The starting design is a 75-residue helical minibinder that rests its second and third helices against a cytoplasmic protein from an unclassified Emalynvirus.

Target sequence: MQTFLVAPRNLDPKRLANQINECQSIWVALTEGRGYINHPATLMWDGYLIALAQYAVAMCEEHERRTMSTHALHENFRQRRAQGRLERPWWWGHAGLLESHRSNLIRKRAEWYLPRYPDTALGLPYLWPHTPTYTMRLSRSEYRRGGYHLPHTWGFSERTLEVFCGSW

Starting design: MTAEERLAREIERSIERVRADFRQGKLNADQVRDALSSIYKRVAAALRAGRLSSNVYGDLTEMITAVAQEVLDSQ

Structure prediction before any mutation:
């Protein structure tokens, strides 16, 4: 299950390892049209392939630090990152989206995530950026709380940006 | 026991042997790095070949991480 918006050093080892593979699956879906092409976690990165590659590089770097090993996808994502201009996703730093994903991490591994995010509400459903072409949609109330059609006027916390990607 | 379970147990034993050898002073930190890198490459290749599920891949990677962290903490 995809849990974006969490900095690499805050992921437990199992989530970190599988997150890199999820980034690869999303890249393939968006560039080659195969796999989970209609999943909201794939489609939220549509138009943001360079940002996805940046996120994946950060994951690879942390994985390599922790495992003392080279990750096979690291160089691929470095080359992909270099293919174009970095553009921040419009949903980046949305507080409701972040809390939704943190809540799901706590459900998966409370002993790791609860000390890190003690104020996160428990049992939240996954929130995904809305698009009119998806069959999976946020509820109307979740969408309105999320503010997904607003421009980058959302309050990005400096901490969220710093922790997630460093120098975004 | 399934083929995946058999492969996972074999890899688990390899990881635990590296940890044991480090604790006994038979391997230094650089030697552990080389051994873990070799094991990780095997795990990654098995995932790509479809011989491991993502769940088992994650569990094995966590075991590798635990050994690596023990070595780093000893430095």
């Amino acid at each position: 299950m995809q849990t974006f918006l969490v900095a690499p050093r805050n992921l437990d080892p199992k989530r970190l390892a599988n997150q890199i593979n999820e980034c690869q699956s999303i890249w393939v879906a968006l560039t080659e049209g195969r796999g989970y092409i209609n999943h909201p976690a794939t489609l939220m990165w549509d138009g943001y392939l360079i940002a996805l590659a940046q996120y994946a590089v950060a994951m690879c770097e942390e994985h390599e630090r922790r495992t003392m090993s080279t990750h096979a996808l690291h160089e691929n994502f470095r080359q992909r990152r270099a293919q174009g201009r970095l553009e921040r996703p419009w949903w980046w730093g949305h507080a409701g989206l972040l809390e939704s994903h943190r809540s799901n991490l706590i459900r998966k591994r409370a002993e790791w995530y609860l000390p890190r995010y003690p104020d996160t509400a428990l049992g939240l459903p996954y929130l995904w950026p809305h698009t009119p072409t998806y069959t999976m949609r946020l509820s109307r109330s979740e969408y309105r709380r999320g503010g997904y059609h607003l421009p980058h006027t959302w309050g990005f916390s400096e901490r969220t940006l710093e922790v997630f990607c460093g120098s975004w | 026991m399934t083929a995946e379970e058999r492969l996972a147990r074999e890899i688990e034993r390899s990881i635990e042997r590296v940890r044991a050898d480090f604790r006994q002073g038979k391997l230094n930190a650089d030697q552990v790095r080389d051994a873990l890198s070799s094991i990780y490459k095997r795990v990654a290749a098995a995932l790509r070949a479809g011989r491991l599920s993502s769940n088992v891949y994650g569990d094995l990677t966590e075991m590798i991480t635990a050994v690596a962290q023990e070595v780093l903490d000893s430095q």

On binder helix 2, Arg33 and Tyr40 meet the target loop that runs from Met68 to Ala72. Binder helix 3 stretches from target Lys14 and Asn18, across Pro13 and Ala17, to Thr67 and Met68. Every effect on binding described here, like every structure, comes from computation and has not been measured. Each mutant is built on the baseline, the best design so far, and compared with it.

## Mutant 1: position 55

The first substitution is asparagine 55 to aspartate, on binder helix 3, where the asparagine hydrogen bonds to target Lys14.

The change is predicted to be advantageous and enters the baseline. Asp55 forms a salt bridge with Lys14, and binder Ile64 gains contact with target Thr67. A negative side chain of nearly the same shape probably suits the positive lysine better than a neutral amide does.

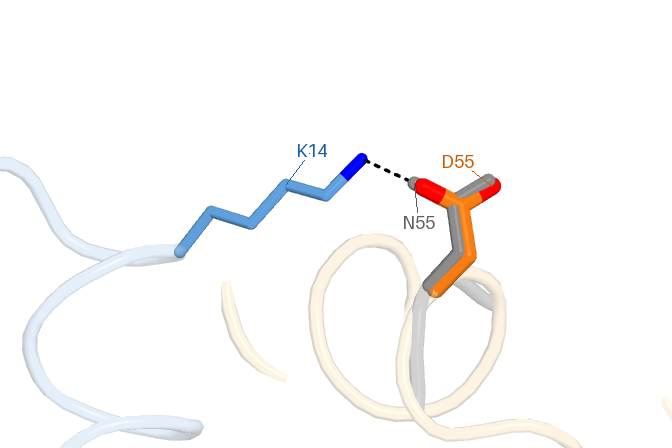
Asparagine 55 to aspartate beside target Lys14, with the old side chain gray, the new one orange and the target blue. Throughout, dashed lines are the polar contacts of just the one model drawn; some don't hold up in repeat predictions, and the text doesn't count them.

## Mutant 2: positions 3 and 56

This mutant combines alanine 3 to proline on helix 1 with valine 56 to threonine on helix 3. Neither original residue has a lasting contact with the target.

The pair is predicted to be tolerated, with no real gain, so the baseline stays. The new residues also make no steady contact, which probably explains the indifference.

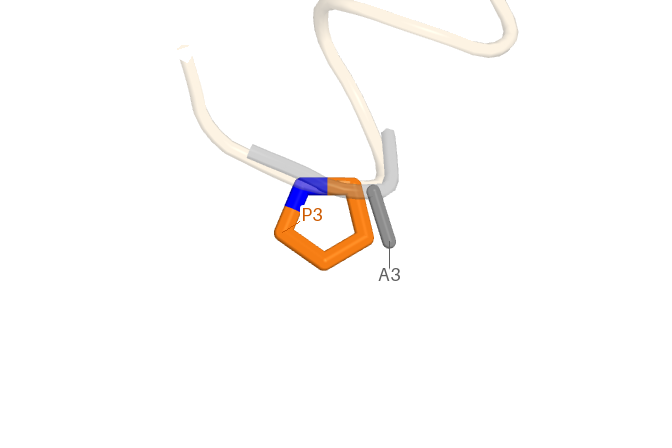
Alanine 3 to proline, with no target residue near enough to draw.

## Mutant 3: positions 36 and 37

Helix 2 receives leucine 36 to arginine and serine 37 to arginine. Leu36 grazes target Thr67 and Ser69, while Ser37 lies against Ser69 and makes a backbone hydrogen bond to it.

This mutant is expected to be a far weaker binder and is dropped. It cannot be placed reliably on the target. Two long, positive side chains may crowd the loop, though their effects cannot be separated.

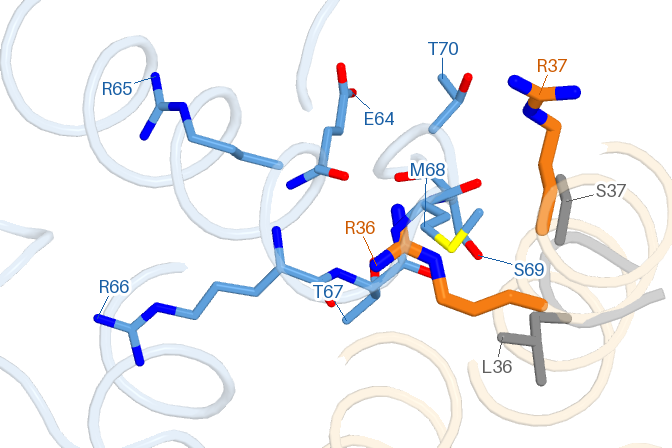
Leucine 36 and serine 37 to arginine, overlaid on the baseline pose beside target residues Glu64 through Thr70.

## Mutant 4: positions 62 and 64

On helix 3, glutamate 62 to isoleucine accompanies isoleucine 64 to leucine. Glu62 touches target Pro13 and forms a salt bridge with Arg109, but also lies near the like-charged Asp12. Ile64 rests on target Thr67.

Together they are computed to be highly unfavorable, and neither is kept. No dependable bound arrangement emerges, so the contacts do not show which change is responsible.

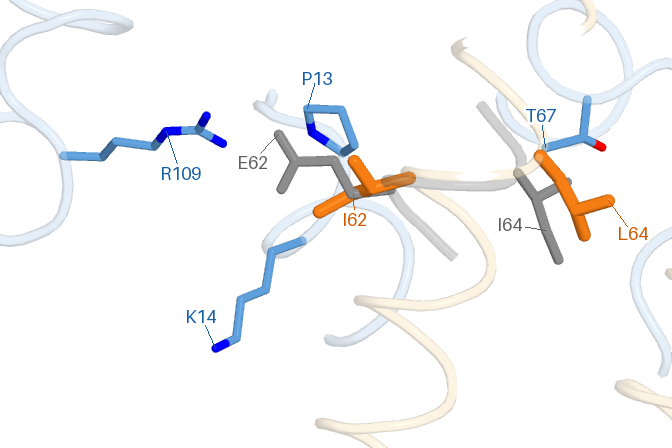
Glutamate 62 to isoleucine and isoleucine 64 to leucine, with target Pro13, Lys14, Thr67 and Arg109.

## Mutant 5: positions 19 and 61

Arginine 19 to leucine alters a helix 1 residue with no steady target contact. Threonine 61 to isoleucine alters a helix 3 residue that sits against target Ala17.

The combination is predicted to strengthen binding greatly and becomes the baseline. Ile61 still meets Ala17, and Leu19 stays off the interface. Binder Ser37 gains hydrogen bonds to target Ser69 and the Met68 backbone, and binder Tyr40 gains one to the target's Ala72 backbone. A nonpolar isoleucine plausibly suits alanine's methyl group better than threonine does, but Leu19 could contribute indirectly.

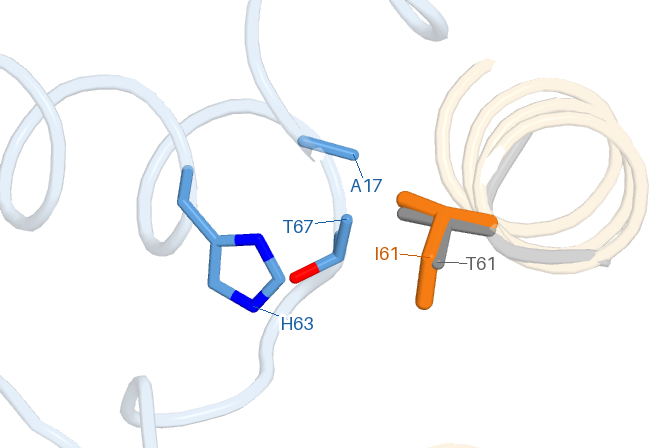
Threonine 61 to isoleucine among target Ala17, His63 and Thr67.

## Mutant 6: position 37

Serine 37 to threonine adds a methyl group to the helix 2 residue that now hydrogen bonds to target Ser69 and the Met68 backbone.

The mutant is predicted to bind worse, so serine stays. Thr37 keeps the bond to Ser69 but loses the one to Met68. The extra branch may prevent the hydroxyl from reaching both partners in a confined space.

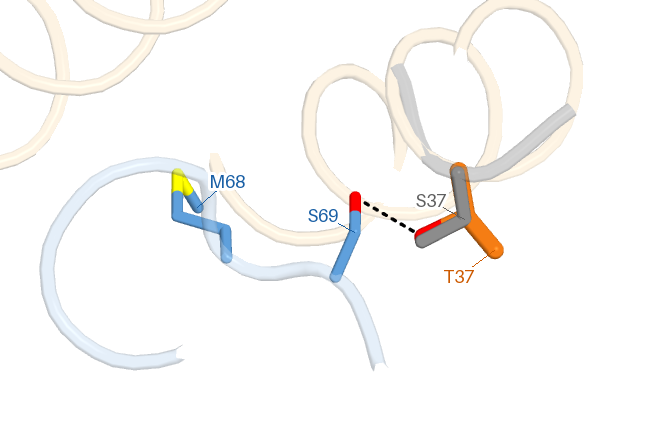
Serine 37 to threonine beside target Met68 and Ser69.

## Mutant 7: positions 47 and 64

Leucine 47 to methionine on helix 2 comes with isoleucine 64 to asparagine on helix 3. Leu47 brushes target Asn21, and Ile64 leans on target Thr67.

These substitutions are predicted to be damaging and are discarded. Met47 makes the same faint contact, but Asn64 no longer holds Thr67, and binder Ser37 loses its hydrogen bonds to target Met68 and Ser69. A polar residue at 64 may loosen packing beside the loop, although the methionine could share the blame.

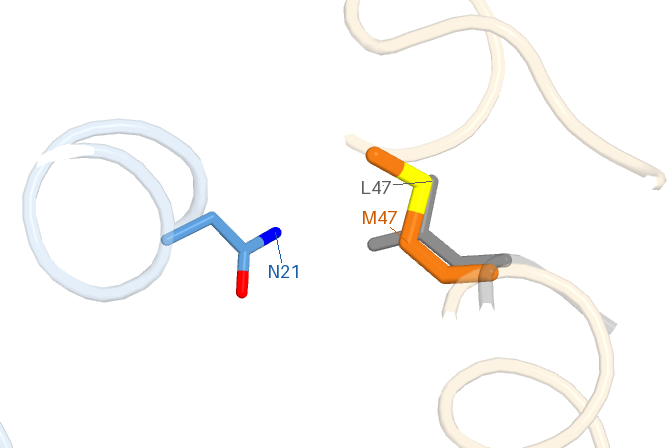
Leucine 47 to methionine near target Asn21.

## Mutant 8: positions 29 and 48

Alanine 29 to valine and arginine 48 to tyrosine both fall on helix 2. Ala29 only just reaches target Met68, and Arg48 has no regular partner on the target.

The result is computed to be favorable, and both substitutions join the baseline. Tyr48 hydrogen bonds to target Asn21 and lies against Leu73, while Val29 remains marginal. Binder Ser37 gives up a hydrogen bond to target Ser69, though a backbone bond links them. Tyrosine's ring and hydroxyl seem well matched to this mixed nonpolar and polar patch, but the substitution is not tested alone.

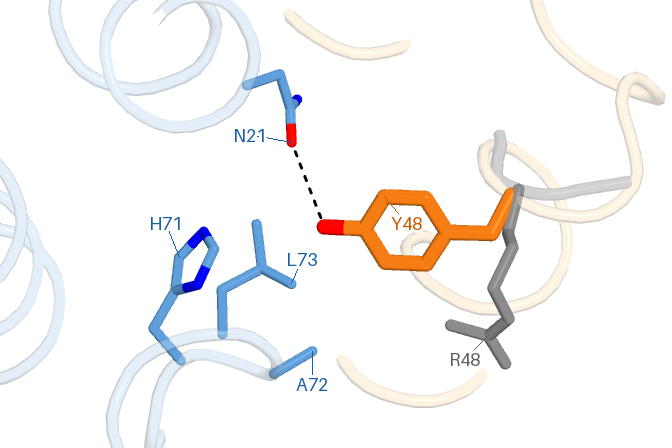
Arginine 48 to tyrosine with target Asn21, His71, Ala72 and Leu73.

## Mutant 9: positions 44 and 64

Here alanine 44 to arginine on helix 2 is paired with isoleucine 64 to leucine. Ala44 lightly touches target Ala72, and Ile64 contacts target Thr67.

Binding is predicted to weaken sharply, and the baseline is unchanged. The mutant has no trustworthy placement on the target. Arginine may be too large for the space alanine occupies, though leucine may also play a part.

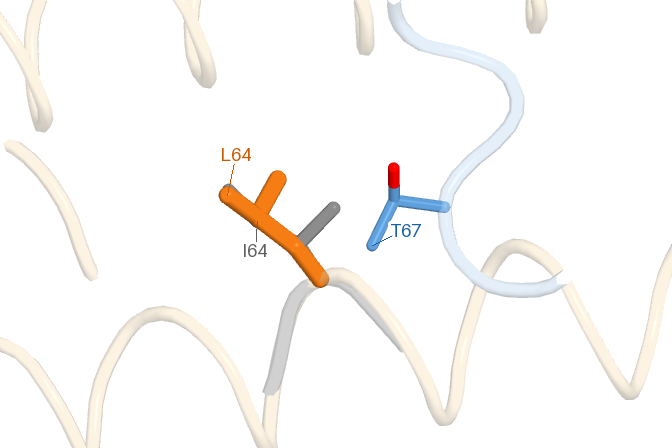
Isoleucine 64 to leucine, overlaid on the baseline pose near target Thr67.

## Mutant 10: positions 33 and 64

The substitutions are arginine 33 to proline on helix 2 and isoleucine 64 to valine on helix 3. The original residues rest against target Met68 and Thr67, respectively.

A much weaker binder is expected, and the pair is set aside. Its bound position is uncertain. Proline lacks the backbone hydrogen that helps hold a helix together, and valine has a shorter reach than isoleucine, so either might disturb the fit.

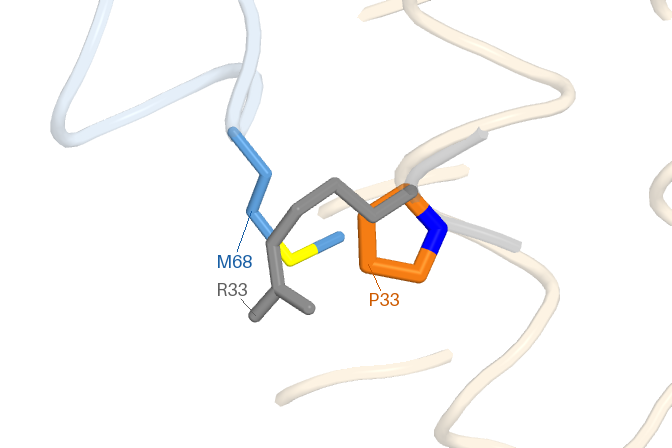
Arginine 33 to proline beside target Met68.

## Mutant 11: position 33

Arginine 33 to tryptophan changes only the helix 2 side chain that lies along target Met68.

This is predicted to be severely damaging, so Arg33 remains. There is no reliable complex to inspect, but arginine's flexible chain may fit around the methionine in a way that a broad, rigid ring cannot.

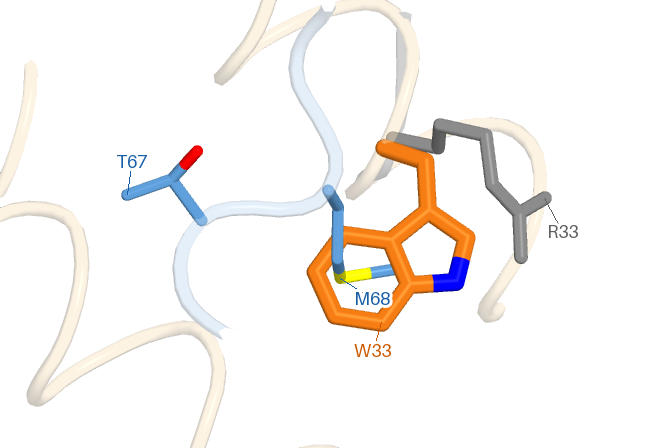
Arginine 33 to tryptophan, overlaid on the baseline pose with target Thr67 and Met68.

## Mutant 12: position 62

Glutamate 62 to valine replaces the helix 3 residue that touches target Pro13 and pairs with Arg109.

Predicted binding is essentially unchanged, and the baseline keeps glutamate. Val62 trades the salt bridge for packing against target Pro13 and Lys14. Binder Leu36 gains a backbone hydrogen bond to target Ser69, while binder Ser54 loses its bond to target Asn18 and binder Thr65 leaves target Arg66. Gains and losses may cancel, which suggests that losing the salt bridge does not by itself explain mutant 4.

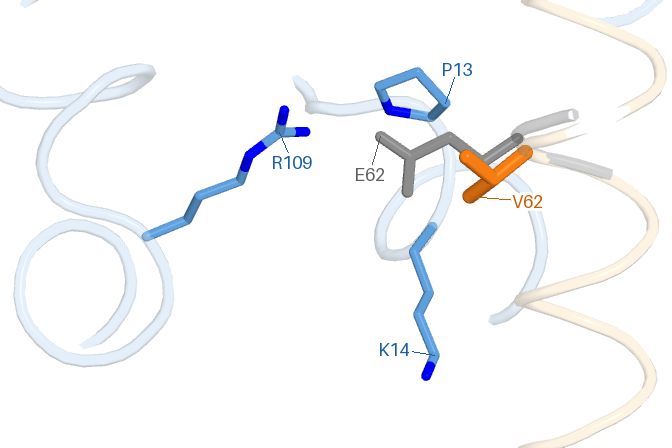
Glutamate 62 to valine with target Pro13, Lys14 and Arg109.

## Mutant 13: positions 37 and 58

Serine 37 to phenylalanine is combined with glycine 58 to threonine. Ser37 hydrogen bonds to target Met68 and Ser69, while Gly58, on helix 3, skims target Lys14, Ala17 and Asn18.

The mutant is predicted to bind far worse and is not retained. No convincing bound structure is found. Both changes add bulk where the binder approaches closely, so either could push the surfaces apart.

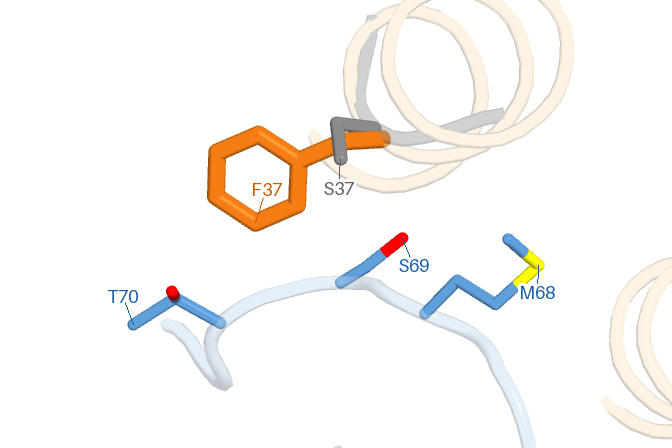
Serine 37 to phenylalanine, overlaid on the baseline pose with target Met68, Ser69 and Thr70.

## Mutant 14: position 68

Alanine 68 to leucine enlarges a binder helix 3 residue that sits against target Thr67 and Met68.

The substitution is computed to be strongly unfavorable, and alanine is kept. The new contacts cannot be established with confidence. Alanine's methyl group probably fills the available space already, leaving little room for leucine.

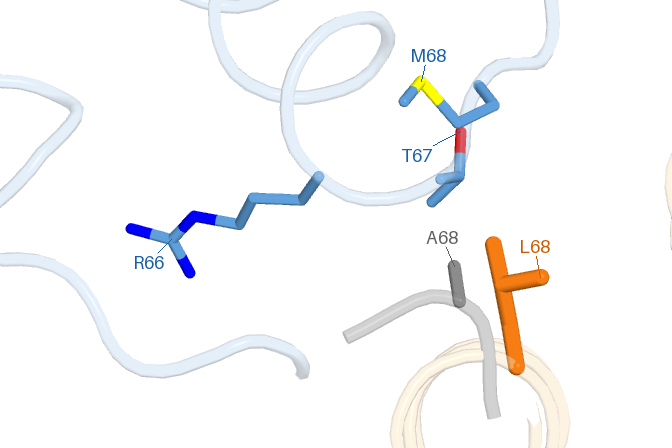
Alanine 68 to leucine beside target Arg66, Thr67 and Met68.

## Mutant 15: positions 36 and 64

Leucine 36 to serine on helix 2 accompanies isoleucine 64 to leucine. Leu36 makes glancing contact with target Thr67, Met68 and Ser69, and Ile64 presses on Thr67.

The pair is predicted to be tolerated without improving on the baseline, which stands. Ser36 hydrogen bonds to the target's Thr67 backbone and, through both backbone and side chain, to Ser69. Leu64 loses steady contact. The new bonds may offset that loss, a compensation perhaps missing from mutants 4 and 9.

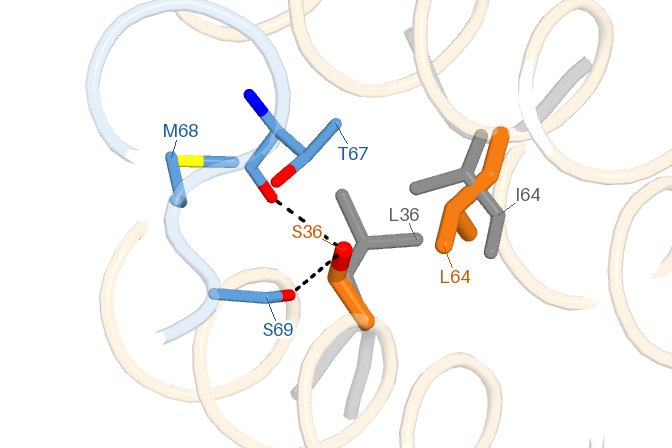
Leucine 36 to serine and isoleucine 64 to leucine, with target Thr67, Met68 and Ser69.

## Mutant 16: positions 37 and 59

This mutant carries serine 37 to tyrosine and aspartate 59 to arginine. Ser37 bonds to target Met68 and Ser69, and Asp59, on helix 3, forms a salt bridge with target Lys14.

The changes are predicted to weaken binding greatly and are left behind. The binder's placement is unresolved. Tyrosine may crowd the loop and arginine may repel Lys14, but neither effect is isolated.

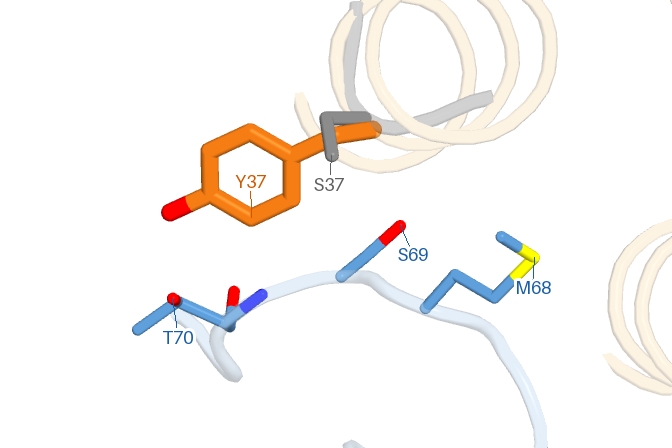
Serine 37 to tyrosine, overlaid on the baseline pose with target Met68, Ser69 and Thr70.

## The resulting design

The best design overall is mutant 8, which is expected to be a far stronger binder than the start and has a confidently modelled interface. It carries asparagine 55 to aspartate, arginine 19 to leucine, threonine 61 to isoleucine, alanine 29 to valine and arginine 48 to tyrosine.

Final design: MTAEERLAREIERSIERVLADFRQGKLNVDQVRDALSSIYKRVAAALYAGRLSSDVYGDLIEMITAVAQEVLDSQ

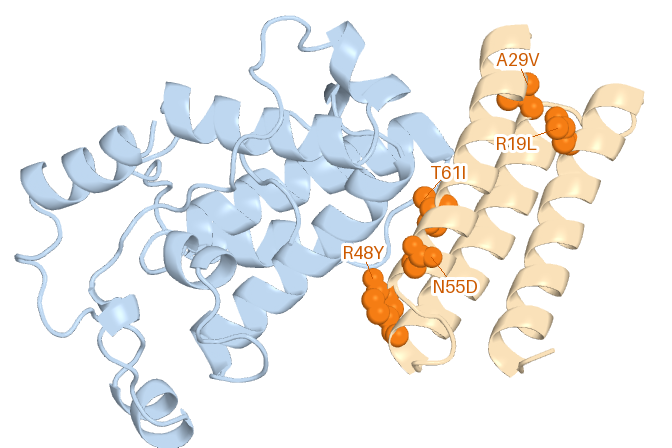
The final complex, with the target pale blue, the binder pale orange and the substituted side chains as orange spheres.

The predictions favor acidic binder residues at 55 and 59 facing target Lys14, and nonpolar isoleucines at 61 and 64 against target Ala17 and Thr67. Binder tyrosines combine packing with hydrogen bonding, Tyr40 at the target loop and Tyr48 at target Asn21 and Leu73. Binder position 62 accepts either glutamate or valine.

Around target Thr67, Met68 and Ser69, the predictions favor a flexible arginine at binder position 33, a small hydrogen-bonding serine at 37 and a compact alanine at 68. They disfavor added bulk at all three. Less certainly, because the evidence comes from paired substitutions, they also argue against proline at 33, larger residues at 44 and 58, positive charge at 59 and a polar side chain at 64.